A nanobody against a bacterial HIT domain-containing protein

An arginine on a helix near the N-terminus marks one edge of this site on a bacterial HIT domain-containing protein. Beside it lie a leucine and a patch of loops bearing valine, proline, isoleucine and a second arginine. The structures and binding effects described here are model predictions, and experiments might show something different.

Target sequence: MTEDCLFCRIVAGSVPARVAHETDTVLAFHDINPQAPTHVLVIPKAHHRAVGDLDPVTAGAVLQAAHHVAKAEGLADDGYRLVFNTGRDGGQTVFHVHCHVLGGRSMTWPPG

Starting nanobody sequence: QVQLQESGGGLVQPGGSLRLSCAASGSVHGNAIRGWYRQAPGKQREPVAISLNEDYVYYAEPVKGRFTISRDNAQNKVYLQMNSLKPEDTAVYYCWLLLVFTPFDSWGQGTQVTVSS

Computed backbone of the complex, before any changes:
């Protein structure tokens, strides 16, 4: 596995995280520098660098877990935003794919 | 580069207390996770108490209620107060720091804690 990947180390338990949700294939944990009142990262446990590398089953599992987190955080009625940052221009800084679940405030437009 | 130095280990009787200290030198900013791991003989190194940010601390289940992590930001120090020590707490305790968004962490040299009659 990828020992120099922060998120792989979180999945393995060698770096702790504040877990929000977990399935056999997906882990969700709170971002330590939140950009919204709710800011959770949802990742596949298997290492894939970016959203385009995901098979449909894994992508679906990540999106379903992201929705589950948003609902559990009380965001279902007022709404939330799901973001995958991809590559340099998308602002990706950790190359293990993650879905940002953002909510608890108005999410403005344009997105960047 | 961040350099870490632990102190405060030693031999203590069961039920006793120790306070570990870790001094960090170099550039440490607010996007750093820091805390303590331990490694008992024949076991893998495991997290003990980790300050993820100002609002959240992780404690391993065996130490909850007995160990308390704290920090002194002015002196770049982190502490582990260990109370009600048990023989199973015997291990080398390592100070640990991870700068967020880097793949590299820093480890101290380790300090031995032995809990024995």
């Amino acid at each position: 596995m990828t020992e120099d990947c922060l998120f792989c180390r979180i999945v393995a338990g060698s770096v702790p995280a504040r877990v929000a949700h977990e399935t056999d294939t997906v882990l969700a944990f709170h971002d330590i520098n939140p950009q919204a009142p709710t800011h959770v990262l949802v990742i596949p446990k298997a290492h894939h660098r970016a959203v385009g590398d995901l098979d449909p089953v894994t992508a679906g599992a990540v999106l379903q877990a992201a929705h589950h987190v948003a609902k559990a955080e009380g965001l279902a009625d007022d709404g939330y935003r799901l973001v995958f940052n991809t590559g340099r221009d998308g602002g990706q800084t950790v190359f293990h794919v993650h879905c940002h679940v953002l909510g608890g405030r108005s999410m403005t437009w344009p997105p960047g | 580069q961040v350099q870490l130095q632990e102190s405060g280990g030693g031999l203590v009787q069961p039920g006793g207390s120790l306070r570990l200290s870790c001094a960090a030198s170099g550039s440490v900013h607010g996007n750093a996770i820091r805390g303590w791991y331990r490694q008992a003989p024949g076991k893998q190194r495991e997290p003990v108490a980790i300050s993820l940010n100002e609002d959240y601390v992780y404690y391993a289940e065996p130490v909850k209620g007995r160990f308390t992590i704290s920090r002194d930001n002015a002196q770049n120090k982190v502490y582990l107060q260990m109370n009600s020590l048990k023989p199973e707490d015997t291990a080398v305790y390592y100070c640990w720091l991870l700068l967020v968004f880097t793949p590299f962490d820093s480890w101290g040299q380790g300090t031995q804690v032995t809990v024995s009659s």

Residues are numbered sequentially along each chain, not by an antibody scheme, and all substitutions are in the 117-residue nanobody. At the start, its CDR3 lay against target L6, V15, I32 and T93 and formed a salt bridge with target R9. CDR2 covered target P16, A17 and R18, while CDR1 met target I32. Binder Y37 and N53 hydrogen-bonded to the backbone of target S14 and I32, respectively.

(1) L98W and D105F, both in CDR3, gave a variant predicted to bind more weakly than the starting design. Binder L98 had rested against target L6, and D105 had paired with target R9. The variant could not be placed reliably, so its contacts are unknown. Phenylalanine cannot form a salt bridge and tryptophan needs more room than leucine, so either could have contributed.

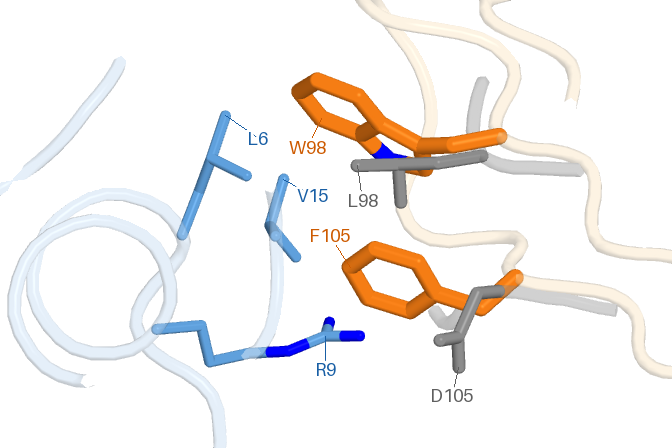
L98W and D105F laid onto the earlier pose near target L6, R9 and V15, with old side chains gray, new ones orange and target residues blue. The close-ups each come from a single predicted structure, whose polar contacts are dashed; the text follows the consensus of the predictions, so the two can differ.

(2) V28I, in CDR1, scored above the starting design and was carried forward. Neither valine nor the slightly longer isoleucine touched the target consistently, so the contacts do not explain the gain.

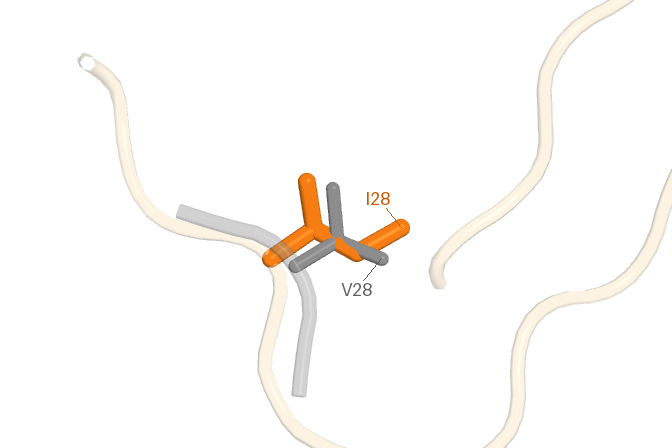
V28I, with no target residue close enough to be drawn.

(3) With Y56F in CDR2, predicted affinity was lower than for the best design so far. The tyrosine had lain against target R18, an arrangement suited to the flat faces of an aromatic ring and a guanidinium group. Phenylalanine keeps the ring and loses only the hydroxyl, yet no dependable pose emerged. The hydroxyl had made no identified hydrogen bond, leaving the cause unclear.

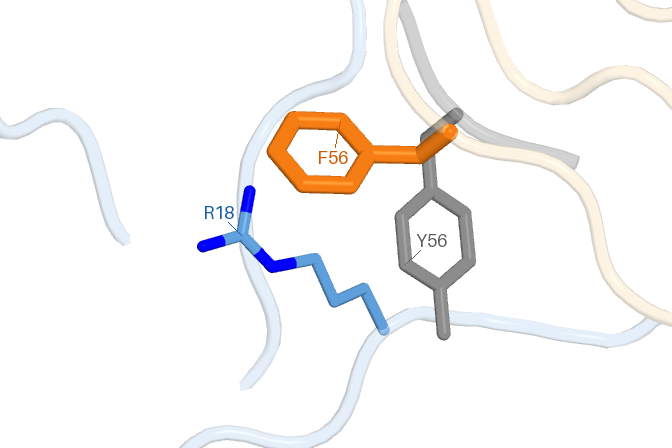
Y56F beside target R18.

(4) L52N and Y58F, both in CDR2, scored far below the best design so far. Binder L52 had contacted target A17, and Y58 had covered target P16. The variant's placement was uncertain. A polar amide is plausibly a poor partner for alanine's methyl group, but this pair could not separate the two substitutions.

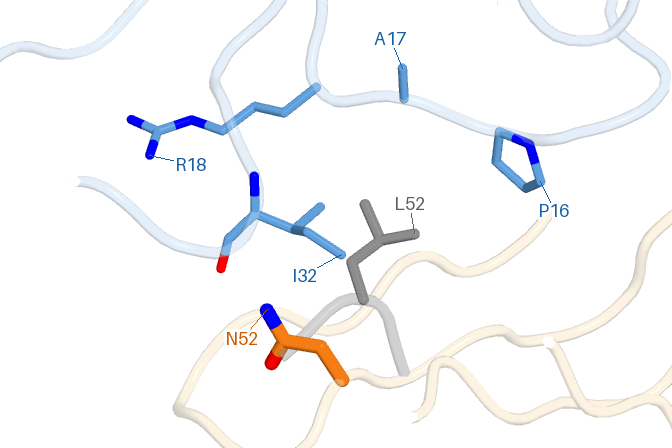
L52N laid onto the earlier pose near target P16, A17, R18 and I32.

(5) Combining I33L in CDR1 with L52S in CDR2 made predicted affinity much lower. Binder I33 had met target I32 and L52 had met target A17, both nonpolar contacts, and the variant had no reliable pose. Leucine branches differently from isoleucine, while serine is small and polar, so either might have loosened the fit.

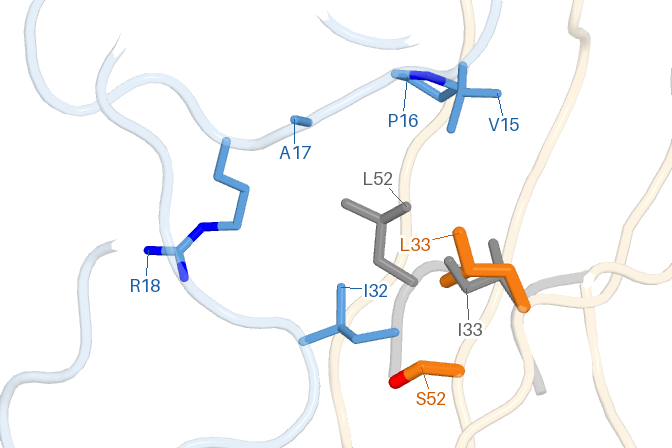
L52S and I33L near target V15, P16, A17, R18 and I32.

(6) The variant with Y56E and D105S was predicted to bind much more weakly. These substitutions removed the ring beside target R18 and the charge facing target R9, and the binding geometry was left unresolved. Glutamate could in principle pair with R18, but there was no evidence that it did.

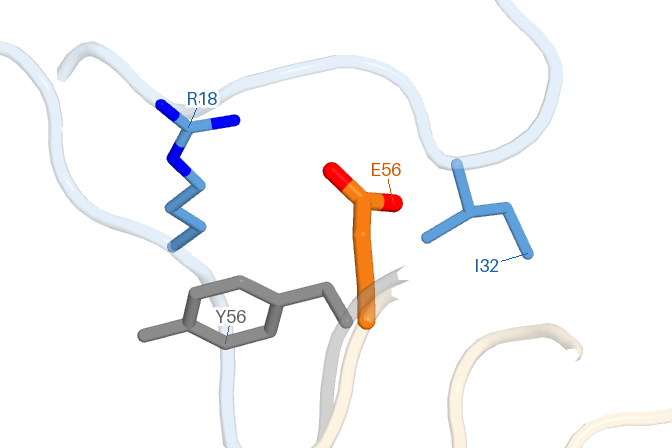
Y56E laid onto the earlier pose near target R18 and I32.

(7) L52H together with D105G also scored far below the best design so far. Histidine put a polar ring where leucine had touched target A17, and glycine left no side chain to pair with target R9. With no trustworthy pose, the loss could not be assigned to either.

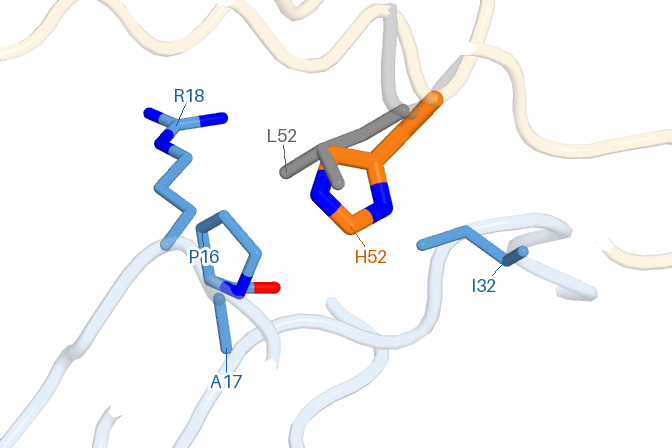
L52H laid onto the earlier pose near target P16, A17, R18 and I32.

(8) Y58F in CDR2 and P103N in CDR3 raised predicted affinity, and both were carried forward. Proline had only grazed target D4 and R9, whereas asparagine hydrogen-bonded to the D4 backbone and to R9 and leaned against target L6. Binder F58 lacked the steady contact that tyrosine had made with target P16.

Elsewhere, binder L52 gained target P16 and R18, and L98 moved from target L6 to V15. Binder P47 lost target P16, and W96 lost V15. The new hydrogen bonds offer a plausible explanation, although neither substitution was tested alone.

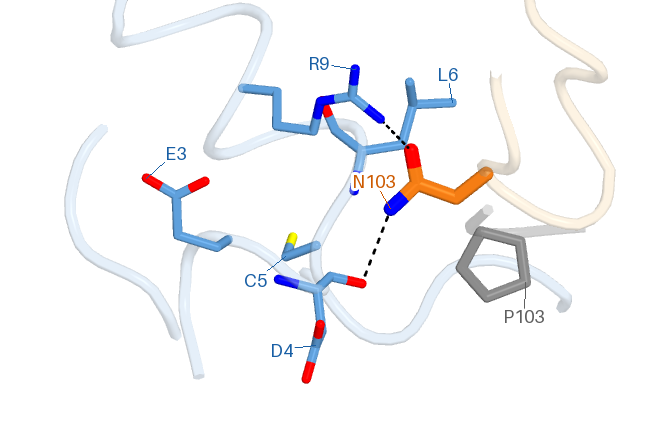
P103N among target E3, D4, C5, L6 and R9.

(9) L98W alone scored far below the new best design so far. Leucine, which now lay against target V15, gave way to a large, rigid indole, and no convincing pose was found. This nonpolar spot probably had too little room for it.

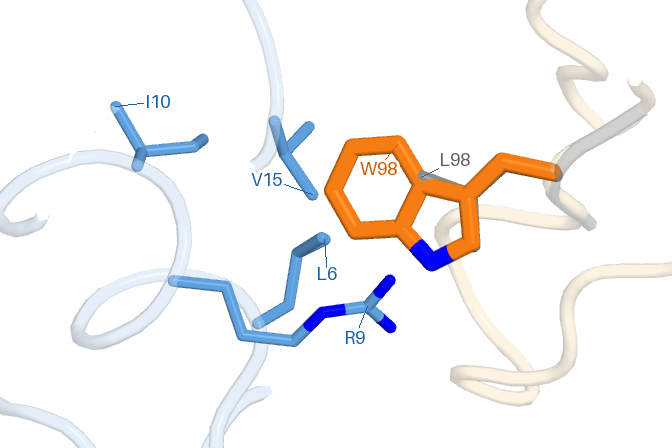
L98W laid onto the earlier pose near target L6, R9, I10 and V15.

(10) Y56F with L98I was predicted to bind more weakly. This time F56 kept the contact with target R18, but I98 gave up target V15 and only brushed L6 and R9. Binder W96 regained target V15, while L52 lost R18. Isoleucine's branch near the backbone may have fitted less well than leucine's, though Y56F had already lowered predicted affinity on its own.

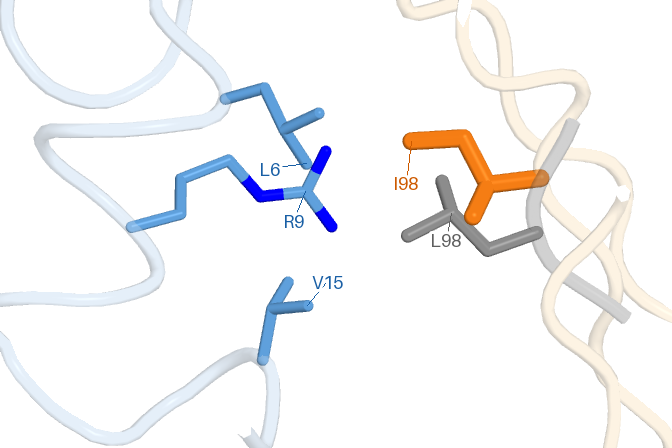
L98I near target L6, R9 and V15.

(11) N103Q scored above the best design so far and took its place. Asparagine's hydrogen bonds to target D4 and R9 disappeared, and glutamine instead bonded to the backbone of target L6 while still lying against that residue. Binder P47 and F58 picked up target P16, and W96 picked up V15. Binder L52 lost target P16 and R18, and L98 returned from target V15 to L6. The extra methylene may have let the amide reach a backbone partner while the rest of the interface settled more favorably.

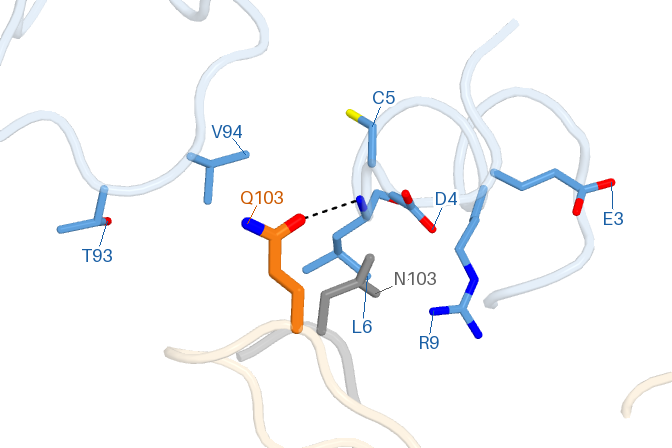
N103Q near target D4, L6, R9, T93 and V94.

(12) Predicted affinity was much lower with Y56W and L98Y. Tyrosine at 56 had contacted target R18 and leucine at 98 had contacted target L6, but the variant's position could not be established. Both side chains grew, and crowding at 98 would agree with the result for tryptophan there.

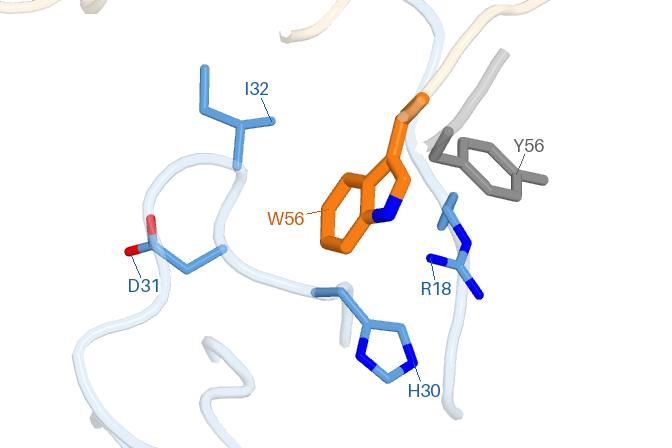
Y56W near target R18, H30, D31 and I32.

(13) Y56F with D105E scored about level with the best design so far and was not kept. F56 stayed against target R18, and the longer glutamate preserved the salt bridge to target R9. Binder Q103 left target L6 and hydrogen-bonded to the backbone of target T93. Both substitutions may have been neutral here, or their effects may have cancelled.

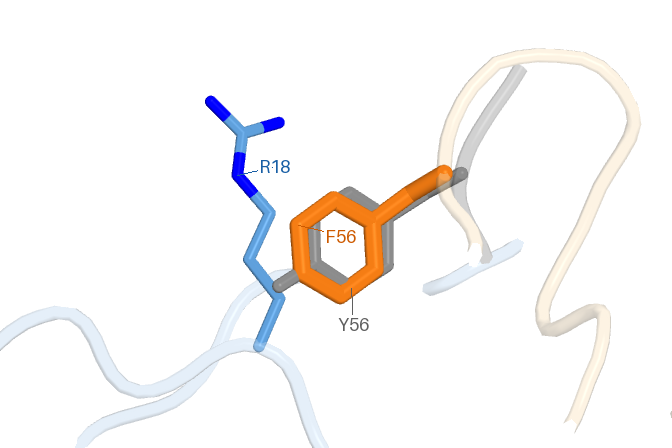
Y56F beside target R18.

(14) G30S in CDR1 with D105E was predicted to bind more tightly, and both were carried forward. Neither glycine nor serine at 30 made lasting contact with the target, while E105 maintained the salt bridge to target R9. Binder Q103 again exchanged target L6 for the T93 backbone, and V100 gained contact with target L6. Glutamate's reach may have allowed CDR3 to shift, or serine may have steadied CDR1, but neither effect was isolated.

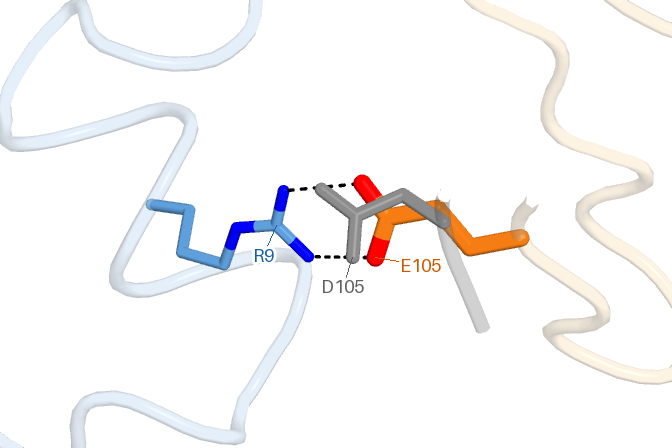
D105E beside target R9.

(15) L52N alone made predicted affinity far lower. Leucine had contacted target A17, and with asparagine the complex could not be modelled with confidence. The two residues are similar in size, which suggests that nonpolar character mattered, as did the losses in the variants with serine and histidine here.

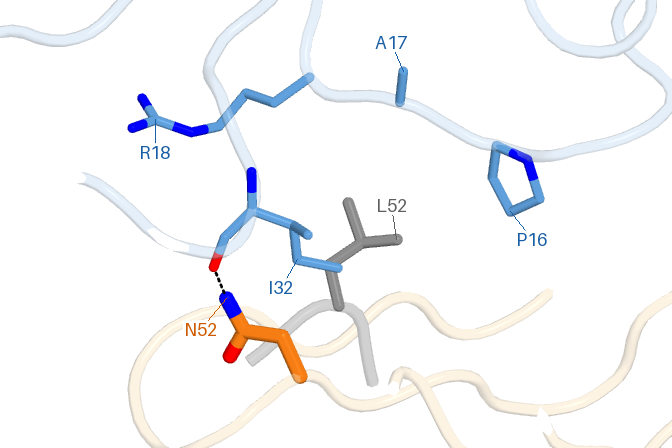
L52N near target P16, A17, R18 and I32.

(16) The pair Y56W and L98W scored far below the best design so far. Indoles replaced the side chains that had met target R18 and L6, and no reliable arrangement emerged. L98W had been very unfavorable by itself, so this result said little about position 56.

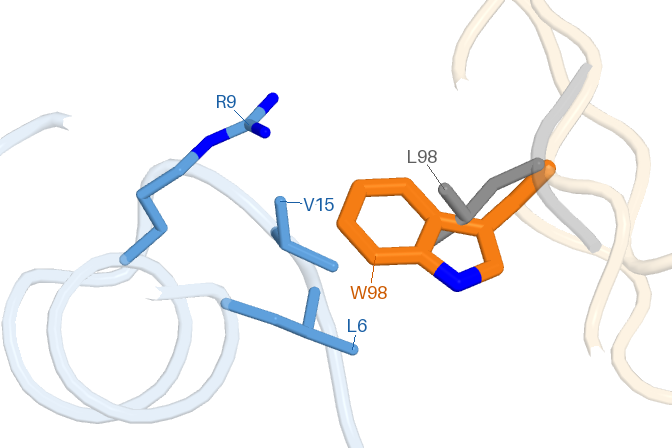
L98W laid onto the earlier pose near target L6, R9 and V15.

(17) L98W, tried alone on the current background, was predicted to bind much more weakly. Leucine had rested against target L6, and the tryptophan variant again lacked a dependable pose. The intervening substitutions had apparently made no room for a large ring.

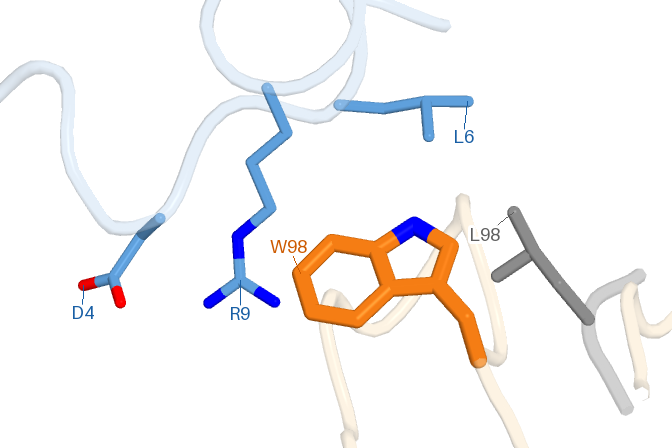
L98W near target D4, L6 and R9.

(18) With Y56W and Q103N, predicted affinity was far lower. W56 kept target R18 and extended to H30 and I32, but N103 lost glutamine's hydrogen bond to the target T93 backbone and only skimmed D4 and L6. Binder P47 lost target P16, and V100 lost target I32. The indole's wider contact may have displaced other parts of the binder, and the shorter amide had already fared worse than glutamine, so both may have contributed.

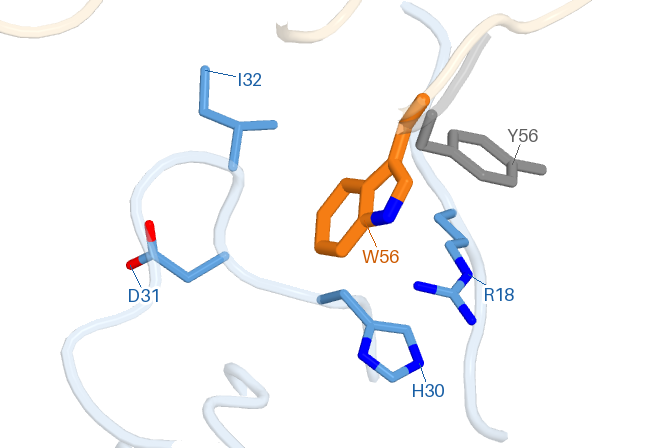
Y56W near target R18, H30, D31 and I32.

The best design overall was variant 14, carrying V28I, G30S, Y58F, P103Q and D105E relative to the start. It scored far above the starting design, and its interface was predicted with moderate confidence.

Final nanobody sequence: QVQLQESGGGLVQPGGSLRLSCAASGSIHSNAIRGWYRQAPGKQREPVAISLNEDYVFYAEPVKGRFTISRDNAQNKVYLQMNSLKPEDTAVYYCWLLLVFTQFESWGQGTQVTVSS

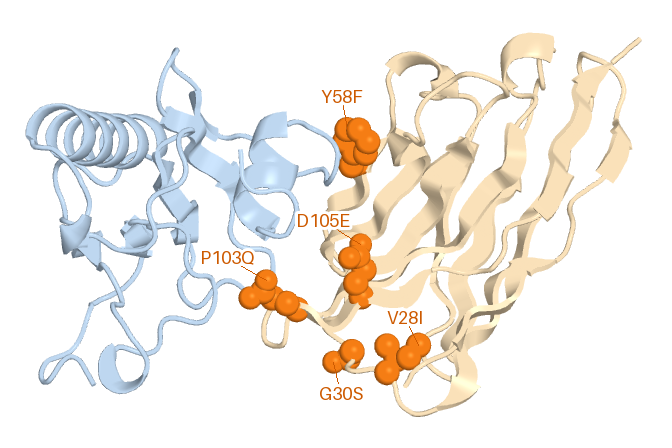
The final complex, with the target pale blue, the binder pale orange and side chains that differ from the start shown as orange spheres.

The predictions favored a nonpolar center made of moderately sized side chains. Leucine suited binder position 52, against target A17, and position 98, beside target L6 and V15. Around them, binder P47, I50 and F58 covered target P16, W96 met V15, I33 and V100 met I32, and F101 met T93. Binder N31 touched target N33, while Y37 and N53 kept their hydrogen bonds to the target backbone. Most of these supporting positions were never varied.

At the edges, the predictions favored an acid at binder position 105 for target R9, tyrosine at 56 for target R18, and glutamine at 103, long enough to reach the target backbone. They disfavored polar residues at 52 and large aromatics at 98. Variants with tryptophan or glutamate at 56, or without the charge at 105, also scored lower, although those substitutions always came with another.